# Fitting a nanobody to a helix-turn-helix protein

How do you bind a surface whose small nonpolar patches lie among charged side chains? On this helix-turn-helix protein from Paracoccaceae, a methionine, a proline and alanines shared the site with a glutamate, a lysine and several arginines. A binder had to cover the hydrocarbon while offering partners to the polar groups that it took out of water.

The target sequence: MIEYLDLTDATFEELCAHFGYTPKGRPVSTKEAASMADVHPMTFEAYRARGEGPRFFQPPGTRRIWYAEVDVLRWLASGSKLNTSEAAA

The starting nanobody: QVQLQESGGGLVQAGGSLRLSCVASGRISSTNYMVWFRQAPGKERKFVAAISIDNPDYAESVKGRFTISRDNAKNTVHLQMNSLKPEDTAVYYCHSSDSEDDEQYWGKGTQVTVSS

Computed backbone of the complex, before any changes:
């Protein structure tokens, strides 16, 4: 065990363990993705609109969107910080 | 189904003002997240401003110059654009989403051209 703070190459299973997340085994809605991040769904929509949230999918010719569980967890992992100064940046 | 119709675009001198409107029709909830995006020629569509119920949000490049507002009685969102600059030239698109059904709606856009 040589690194606990670098989740860049973590597998989906490792991300689930790190965040204590039980996979649903299917795509998730905006409401479900927001719940994974413990924020209001409308806040999560703001993240999406600003390009600051996880990758999402909209199949061609449709209006509906969805998220892959791994993409939400990987987005959460991208916020990993080592100290208060780094968090302020 | 929701239909979005933008209006208020046009040609304006730098330093001038325009007011865009987006009228929504069909099944739209007062909790819908309403967004203005813009797209300059050859560039990606970019976030400009958004409004949830009464909480506005702005791209840094437009803060202090643009104001988004919502008239729920008329199902309309406005974008007041002041102190316009040539770099604000773009097609402005209205967008609506609702976290309850994850459906996304786009208007056809309205052209804003700011000349120096």
């Amino acid at each position: 065990m040589i690194e606990y703070l670098d989740l860049t190459d973590a597998t989906f299973e490792e991300l689930c363990a790190h965040f204590g997340y039980t996979p649903k085994g299917r795509p998730v809605s905006t409401k479900e993705a927001a719940s994974m991040a413990d924020v209001h769904p409308m806040t999560f929509e703001a993240y999406r609109a600003r390009g600051e949230g996880p990758r999402f999918f909209q199949p061609p010719g449709t209006r509906r969107i969805w998220y892959a569980e791994v993409d939400v967890l990987r987005w959460l992992a991208s916020g990993s910080k080592l100290n208060t100064s780094e968090a302020a940046a | 189904q929701v239909q979005l119709q933008e209006s208020g675009g046009g040609l304006v001198q730098a330093g001038g003002s325009l007011r865009l409107s987006c009228v929504a029709s069909g099944r739209i909830s007062s909790t819908n997240y309403m967004v203005w995006f813009r797209q300059a020629p050859g560039k990606e569509r970019k976030f400009v401003a958004a409004i949830s119920i009464d909480n506005p949000d702005y791209a840094e490049s437009v803060k202090g110059r643009f104001t988004i507002s919502r008239d729920n009685a008329k199902n309309t969102v406005h974008l007041q654009m002041n102190s316009l600059k040539p770099e604000d030239t773009a097609v402005y698109y209205c967008h609506s989403s609702d976290s309850e059904d994850d459906e996304q709606y786009w208007g056809k856009g309205t052209q804003v051209t700011v000349s120096s």

Every structure here was predicted, and every verdict on binding was calculated from those models, with nothing measured. Residues are numbered sequentially along each chain, not by an antibody scheme. Each step was compared with the parent sequence, meaning the best design up to that point.

## 1. Tyr33 to Val

We begin in the nanobody's CDR1, where changing Tyr33 to Val made predicted affinity fall sharply. The tyrosine had rested against the target's helical residues Met42, Glu45 and Ala46. With valine, the complex could not be modelled reliably, so its contacts were unknown. A short, branched side chain may have covered that patch poorly.

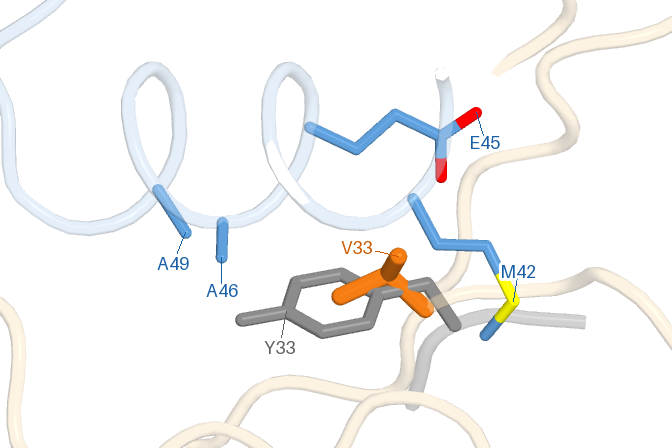
Tyr33 to Val near Met42, Glu45, Ala46 and Ala49, with the old side chain gray, the new one orange and target residues blue. Throughout, dashed lines are the polar contacts of just the one model drawn; some don't hold up in repeat predictions, and the text doesn't count them.

## 2. Tyr33 to Ala

Changing the same Tyr33 to Ala ranked worse. Alanine made a backbone hydrogen bond to the target's Glu45 but gave up the ring's packing. The binder's Ile53 gained contact with target His40, while its Tyr58 and Ser99 lost backbone hydrogen bonds. Both small replacements suggested a need for reach, although the contacts did not explain why valine had fared worse than alanine.

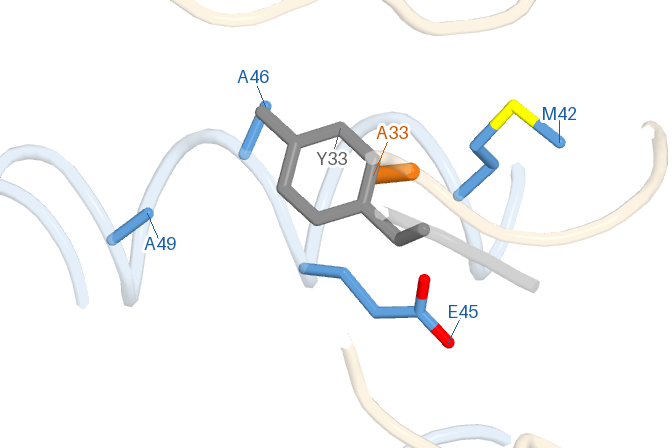
Tyr33 to Ala beside target Met42, Glu45, Ala46 and Ala49.

## 3. Gln104 to Ser

In CDR3, Gln104 to Ser was predicted to bind worse. Serine kept the backbone pairing with the target's Arg63 and added a hydrogen bond to its Gln58. However, neither this position nor the binder's Asp102 still leaned on target Ile65. Covering that nonpolar side chain was probably worth more than the added bond.

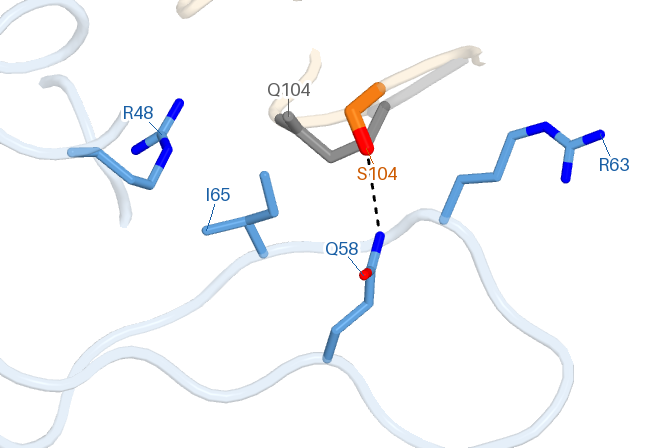
Gln104 to Ser among target Arg48, Gln58, Arg63 and Ile65.

## 4. Ser52 to Thr and Asp57 to Glu

The CDR2 pair Ser52 to Thr and Asp57 to Glu was disfavored by the calculation. In the parent sequence, the serine touched target Met42 and the aspartate formed a salt bridge with target Arg50. The variant gave no trustworthy binding geometry, and this step could not separate the effects of its substitutions.

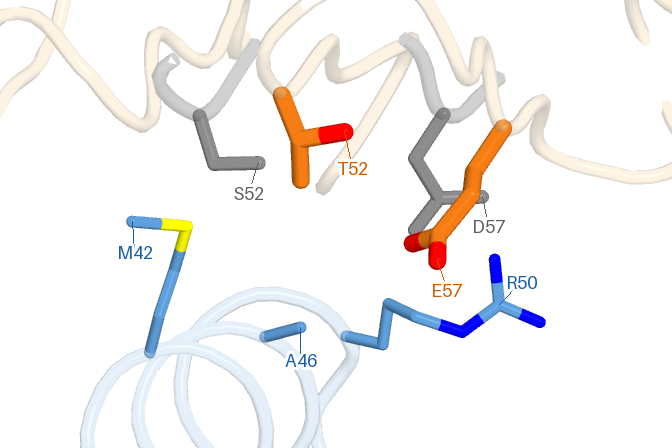
Ser52 to Thr and Asp57 to Glu near target Met42, Ala46 and Arg50.

## 5. Ser99 to Tyr

With Ser99 to Tyr in CDR3, predicted affinity rose. Serine had touched the target's Thr30 and Glu45, hydrogen bonding to the glutamate through both side chain and backbone. Tyrosine kept the backbone bond and both packing partners, and extended across Lys31, His40, Pro41 and Met42. Burying this broad surface under a ring apparently outweighed the lost side-chain bond. This variant became the parent sequence.

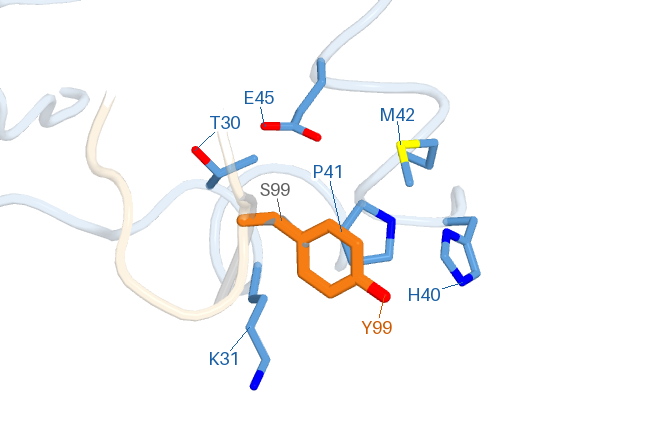
Ser99 to Tyr against target Thr30, Lys31, His40, Pro41, Met42 and Glu45.

## 6. Asp57 to Glu

Made alone, Asp57 to Glu was expected to give a weaker binder. Either acid formed the salt bridge with target Arg50, but the binder's Val35 lost its contact with target Ala49. Accommodating the extra methylene may have nudged the surfaces apart. Notice that preserving a charge did not guarantee the same fit.

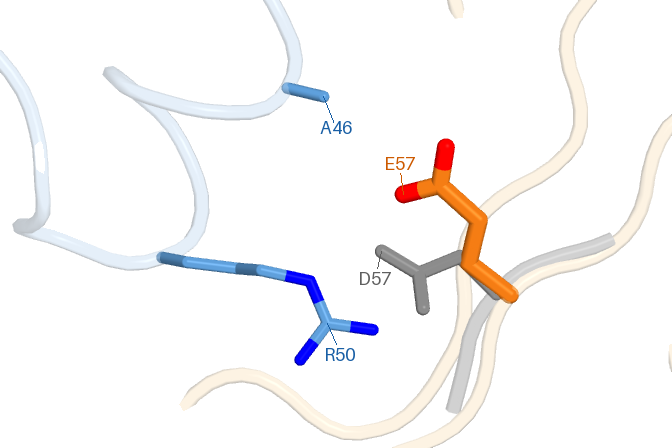
Asp57 to Glu beside target Ala46 and Arg50.

## 7. Ser97 to Thr and Tyr105 to Met

Combining Ser97 to Thr with Tyr105 to Met, both in CDR3, ranked worse. Serine's hydrogen bond to target Glu45 disappeared, and threonine only grazed Glu45, Arg48 and Ile65. Methionine made scant contact with target Arg63, where the tyrosine ring had rested. The binder's Tyr99 also withdrew from Thr30, His40 and Met42. Either substitution could have unsettled the loop.

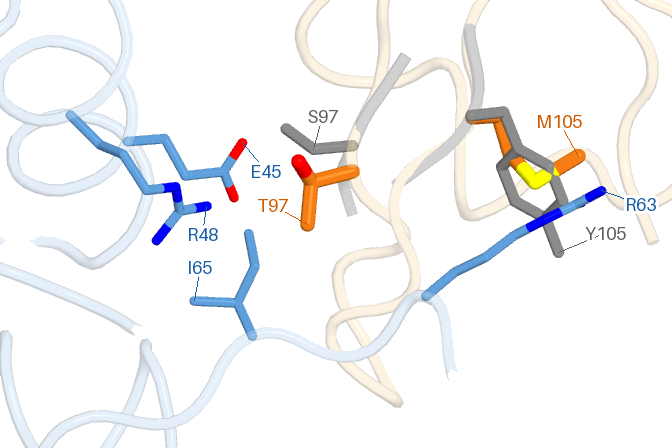
Ser97 to Thr and Tyr105 to Met near target Glu45, Arg48, Arg63 and Ile65.

## 8. Tyr33 to Leu

Tyr33 to Leu left predicted affinity essentially unchanged. Leucine covered the same target residues, Met42, Glu45 and Ala46, and the binder's Asp98 gained a backbone hydrogen bond to Glu45. Set beside valine and alanine, this suggested that nonpolar reach mattered more than aromaticity. With no advantage shown, the parent sequence kept tyrosine.

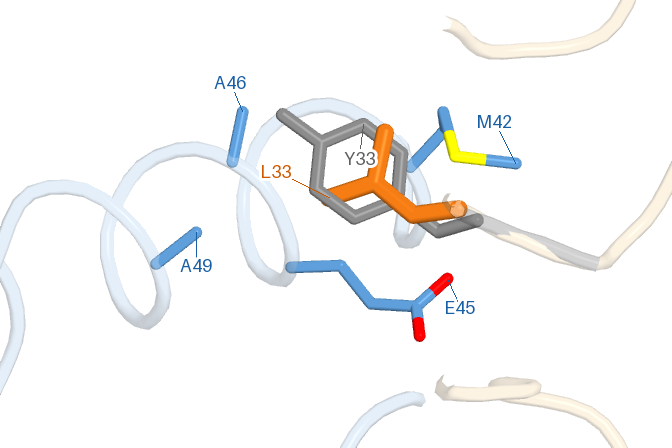
Tyr33 to Leu facing target Met42, Glu45, Ala46 and Ala49.

## 9. Asp98 to Arg

Asp98 to Arg, in CDR3, was predicted to bind far worse. Both residues merely brushed target Glu45, so direct contacts explained little. Nearby, the salt bridge between the binder's Glu100 and the target's Lys31 was lost. Reversing the charge may have altered the loop's shape or weakened its attraction to a site rich in basic residues.

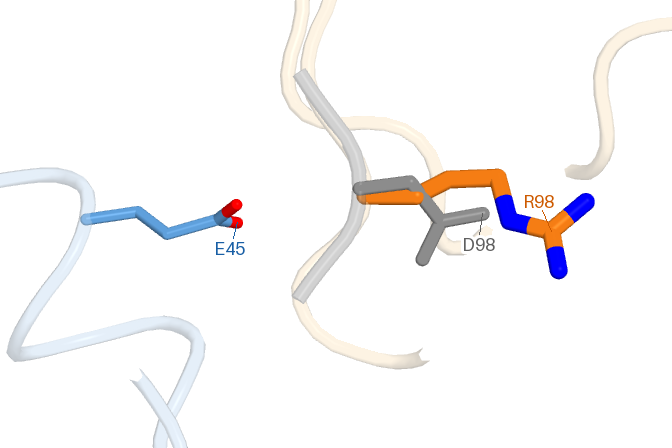
Asp98 to Arg near target Glu45.

## 10. Ser97 to Asn

The calculation disfavored Ser97 to Asn. Asparagine still hydrogen bonded to target Glu45, and the binder's Glu103 gained contact with target Arg63 and Arg64. But Tyr99 lost its hold on target His40 and Met42. As with the threonine variant, a larger residue here coincided with poorer seating of that ring, suggesting limited room.

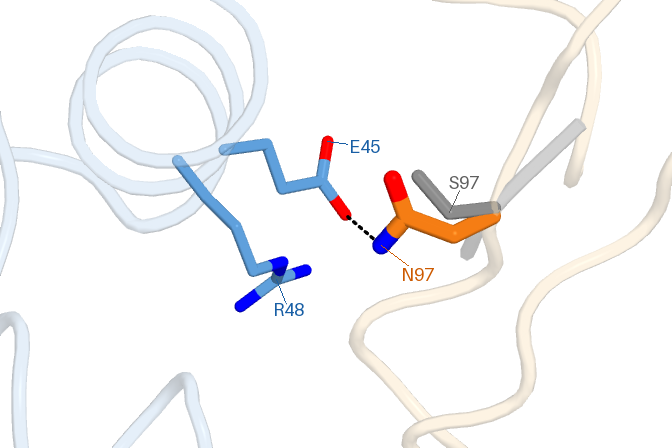
Ser97 to Asn beside target Glu45 and Arg48.

## 11. Tyr99 to Phe

Tyr99 to Phe ranked about level with the parent sequence. Phenylalanine reproduced all of tyrosine's packing on the target, along with the backbone hydrogen bond to Glu45. We can infer that the ring supplied the benefit and the hydroxyl added little. Tyrosine was retained.

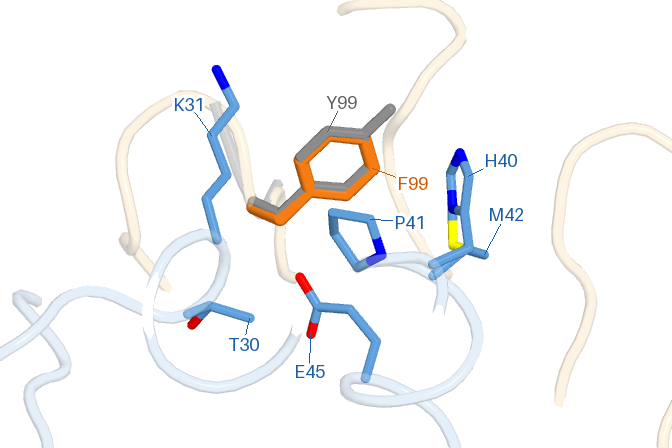
Tyr99 to Phe against target Thr30, Lys31, His40, Pro41, Met42 and Glu45.

## 12. Ser97 to Asn and Tyr105 to Phe

Predicted affinity fell when Ser97 to Asn was joined by Tyr105 to Phe. Asparagine kept the hydrogen bond and pressed against target Glu45. Phenylalanine preserved the contact with target Arg63, which the binder's Glu103 now also touched. Yet Tyr99 slipped away from target Thr30, Lys31 and His40. Because asparagine alone had already ranked worse, phenylalanine's own effect remained uncertain.

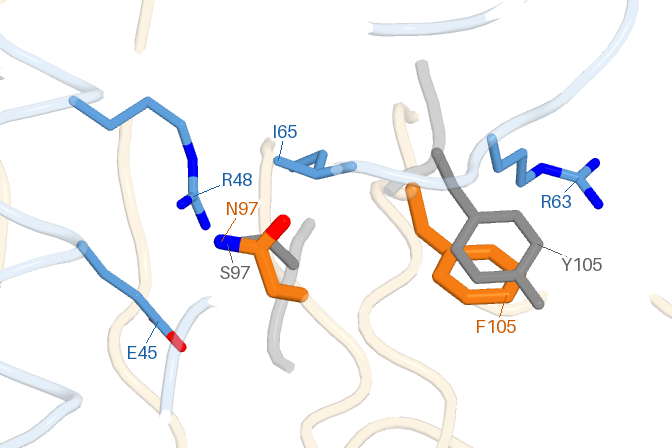
Ser97 to Asn and Tyr105 to Phe near target Glu45, Arg48, Arg63 and Ile65.

## 13. Tyr33 to Leu and Ser52 to Ala

Pairing Tyr33 to Leu with Ser52 to Ala was predicted to bind about as well as the parent sequence, which stayed in place. Leucine again covered target Met42, Glu45 and Ala46, and the backbone bond from the binder's Asp98 to Glu45 reappeared. Alanine touched Met42 just as serine had, so that hydroxyl seemed dispensable.

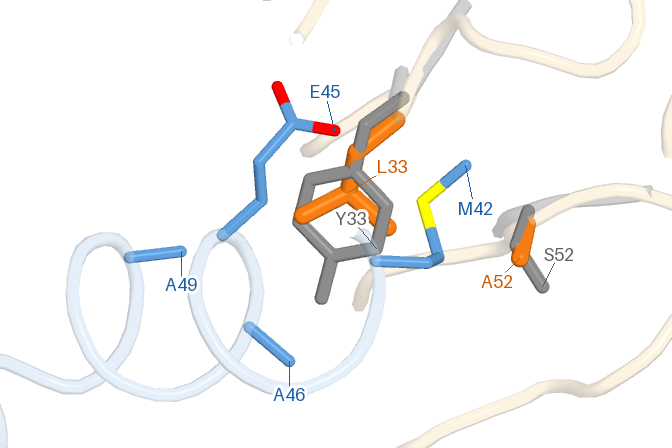
Tyr33 to Leu and Ser52 to Ala near target Met42, Glu45, Ala46 and Ala49.

## 14. Gln104 to Trp

Gln104 to Trp was expected to make a weaker binder. By now, glutamine was hydrogen bonding to target Gln58 as well as pairing with Arg63's backbone and touching Ile65. Tryptophan kept all of this and added packing against Phe56, Gln58 and Arg63. The contacts therefore did not explain the loss, and a larger footprint proved no guarantee of a better rank.

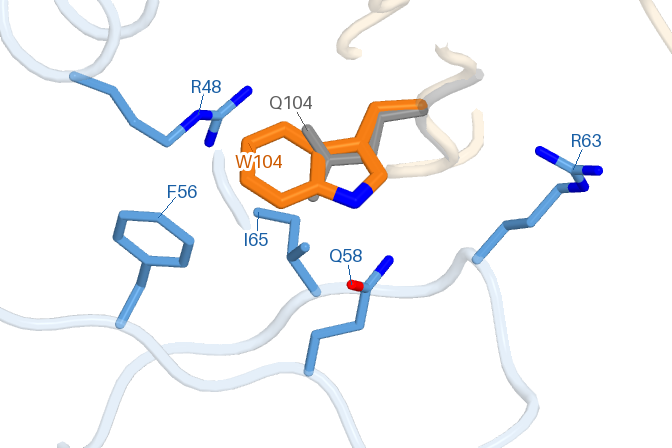
Gln104 to Trp among target Arg48, Phe56, Gln58, Arg63 and Ile65.

## 15. Asn32 to Glu and Asp102 to Asn

Together, Asn32 to Glu in CDR1 and Asp102 to Asn in CDR3 were favored by the calculation. Position 32 only skimmed target Met42, before and after. Asn102 kept the contact with target Ser29 and the hydrogen bonds to Thr30 and Ile65. It lost packing against those last two residues but gained a further bond to Ile65's backbone, plausibly because an amide can donate where a carboxylate cannot.

The binder's Glu100 and Glu103 also settled against target Lys31 and Arg63, respectively. Neither substitution was tested alone, so the credit belonged to the pair, and both entered the parent sequence.

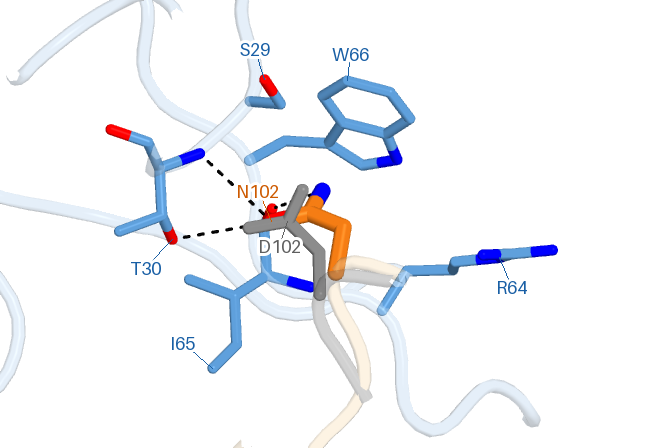
Asp102 to Asn among target Ser29, Thr30, Arg64, Ile65 and Trp66.

## 16. Tyr33 to Leu and Tyr58 to Trp

Tyr33 to Leu, combined with Tyr58 to Trp in CDR2, ranked worse. Leucine held its usual contacts, while tryptophan traded tyrosine's backbone hydrogen bond to target Arg50 for packing against Met42 and Ala46. The binder's Glu60 replaced Asp57 as Arg50's salt-bridge partner, and its Ser52 and Tyr99 lost contact with Met42 and Thr30, respectively. Since leucine had been neutral earlier, the bulky indole was the likelier cause.

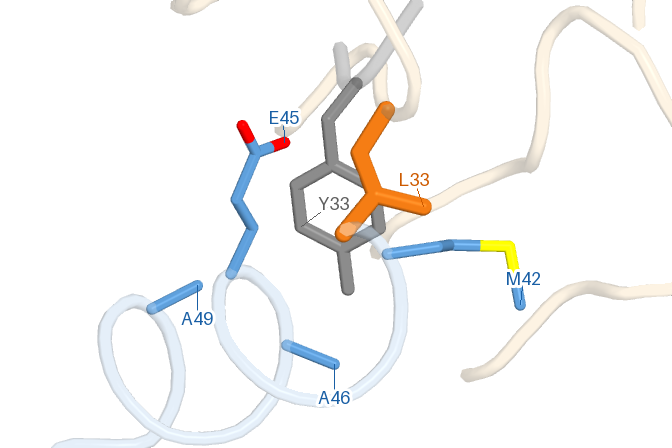
Tyr33 to Leu beside target Met42, Glu45, Ala46 and Ala49.

## 17. Tyr33 to Leu

On the current parent sequence, Tyr33 to Leu alone made no appreciable difference to predicted affinity. Leucine matched tyrosine's contacts with target Met42, Glu45 and Ala46, and the binder's Asp98 again gained its backbone bond. This strengthened the case against tryptophan in the preceding step. Tyrosine stayed.

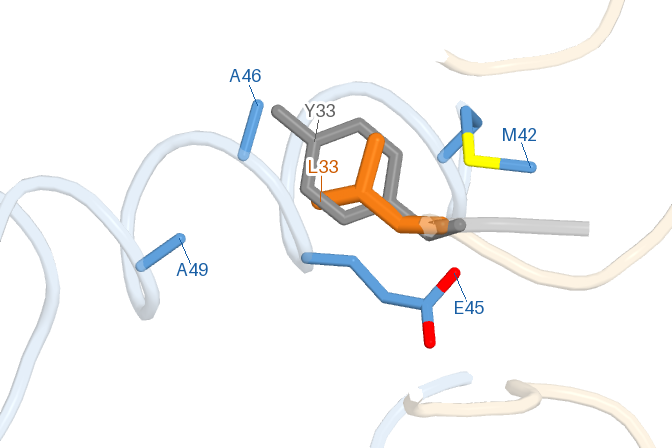
Tyr33 to Leu against target Met42, Glu45, Ala46 and Ala49.

## What this target asked of a binder

The best design carried Asn32 to Glu, Ser99 to Tyr and Asp102 to Asn. It ranked far better than the starting nanobody, with moderate confidence in its predicted interface.

Its sequence: QVQLQESGGGLVQAGGSLRLSCVASGRISSTEYMVWFRQAPGKERKFVAAISIDNPDYAESVKGRFTISRDNAKNTVHLQMNSLKPEDTAVYYCHSSDYEDNEQYWGKGTQVTVSS

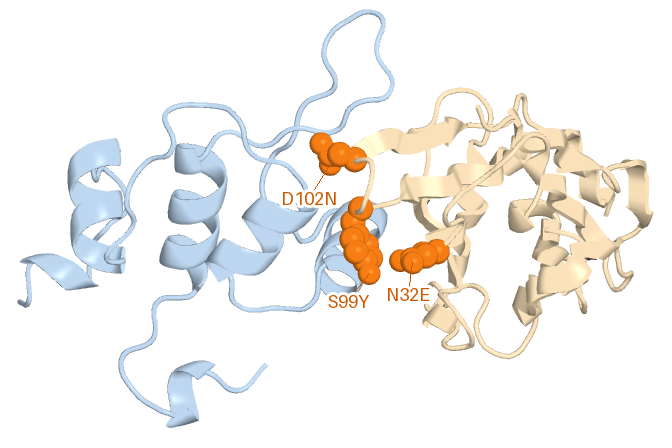
The whole final complex, with the target pale blue, the binder pale orange and side chains that differ from the start as orange spheres.

So what did the predictions favor? Over the target's helical surface around Met42, they favored an aromatic ring at binder position 99 and tyrosine or leucine at 33. Serine or alanine sufficed at 52, while the binder's Val35, Phe37 and Phe47 covered target Ala49.

The polar positions seemed to need an exact fit. Ser97 suited target Glu45, and Asp57 suited Arg50 with support from Tyr58's backbone bond. The binder's Glu100 paired with target Lys31, and its Glu103 with Arg63 and Arg64. Asn102, favored together with Glu32, joined Gln104 in bonding to the backbone of the target's loop, while Tyr105 lay against Arg63.

The calculations argued against small residues at binder position 33, larger ones at 57 or 97, arginine at 98, serine or tryptophan at 104, and probably tryptophan at 58. Added bulk was favored where it covered new surface and left the neighboring contacts in place, and even then only at position 99.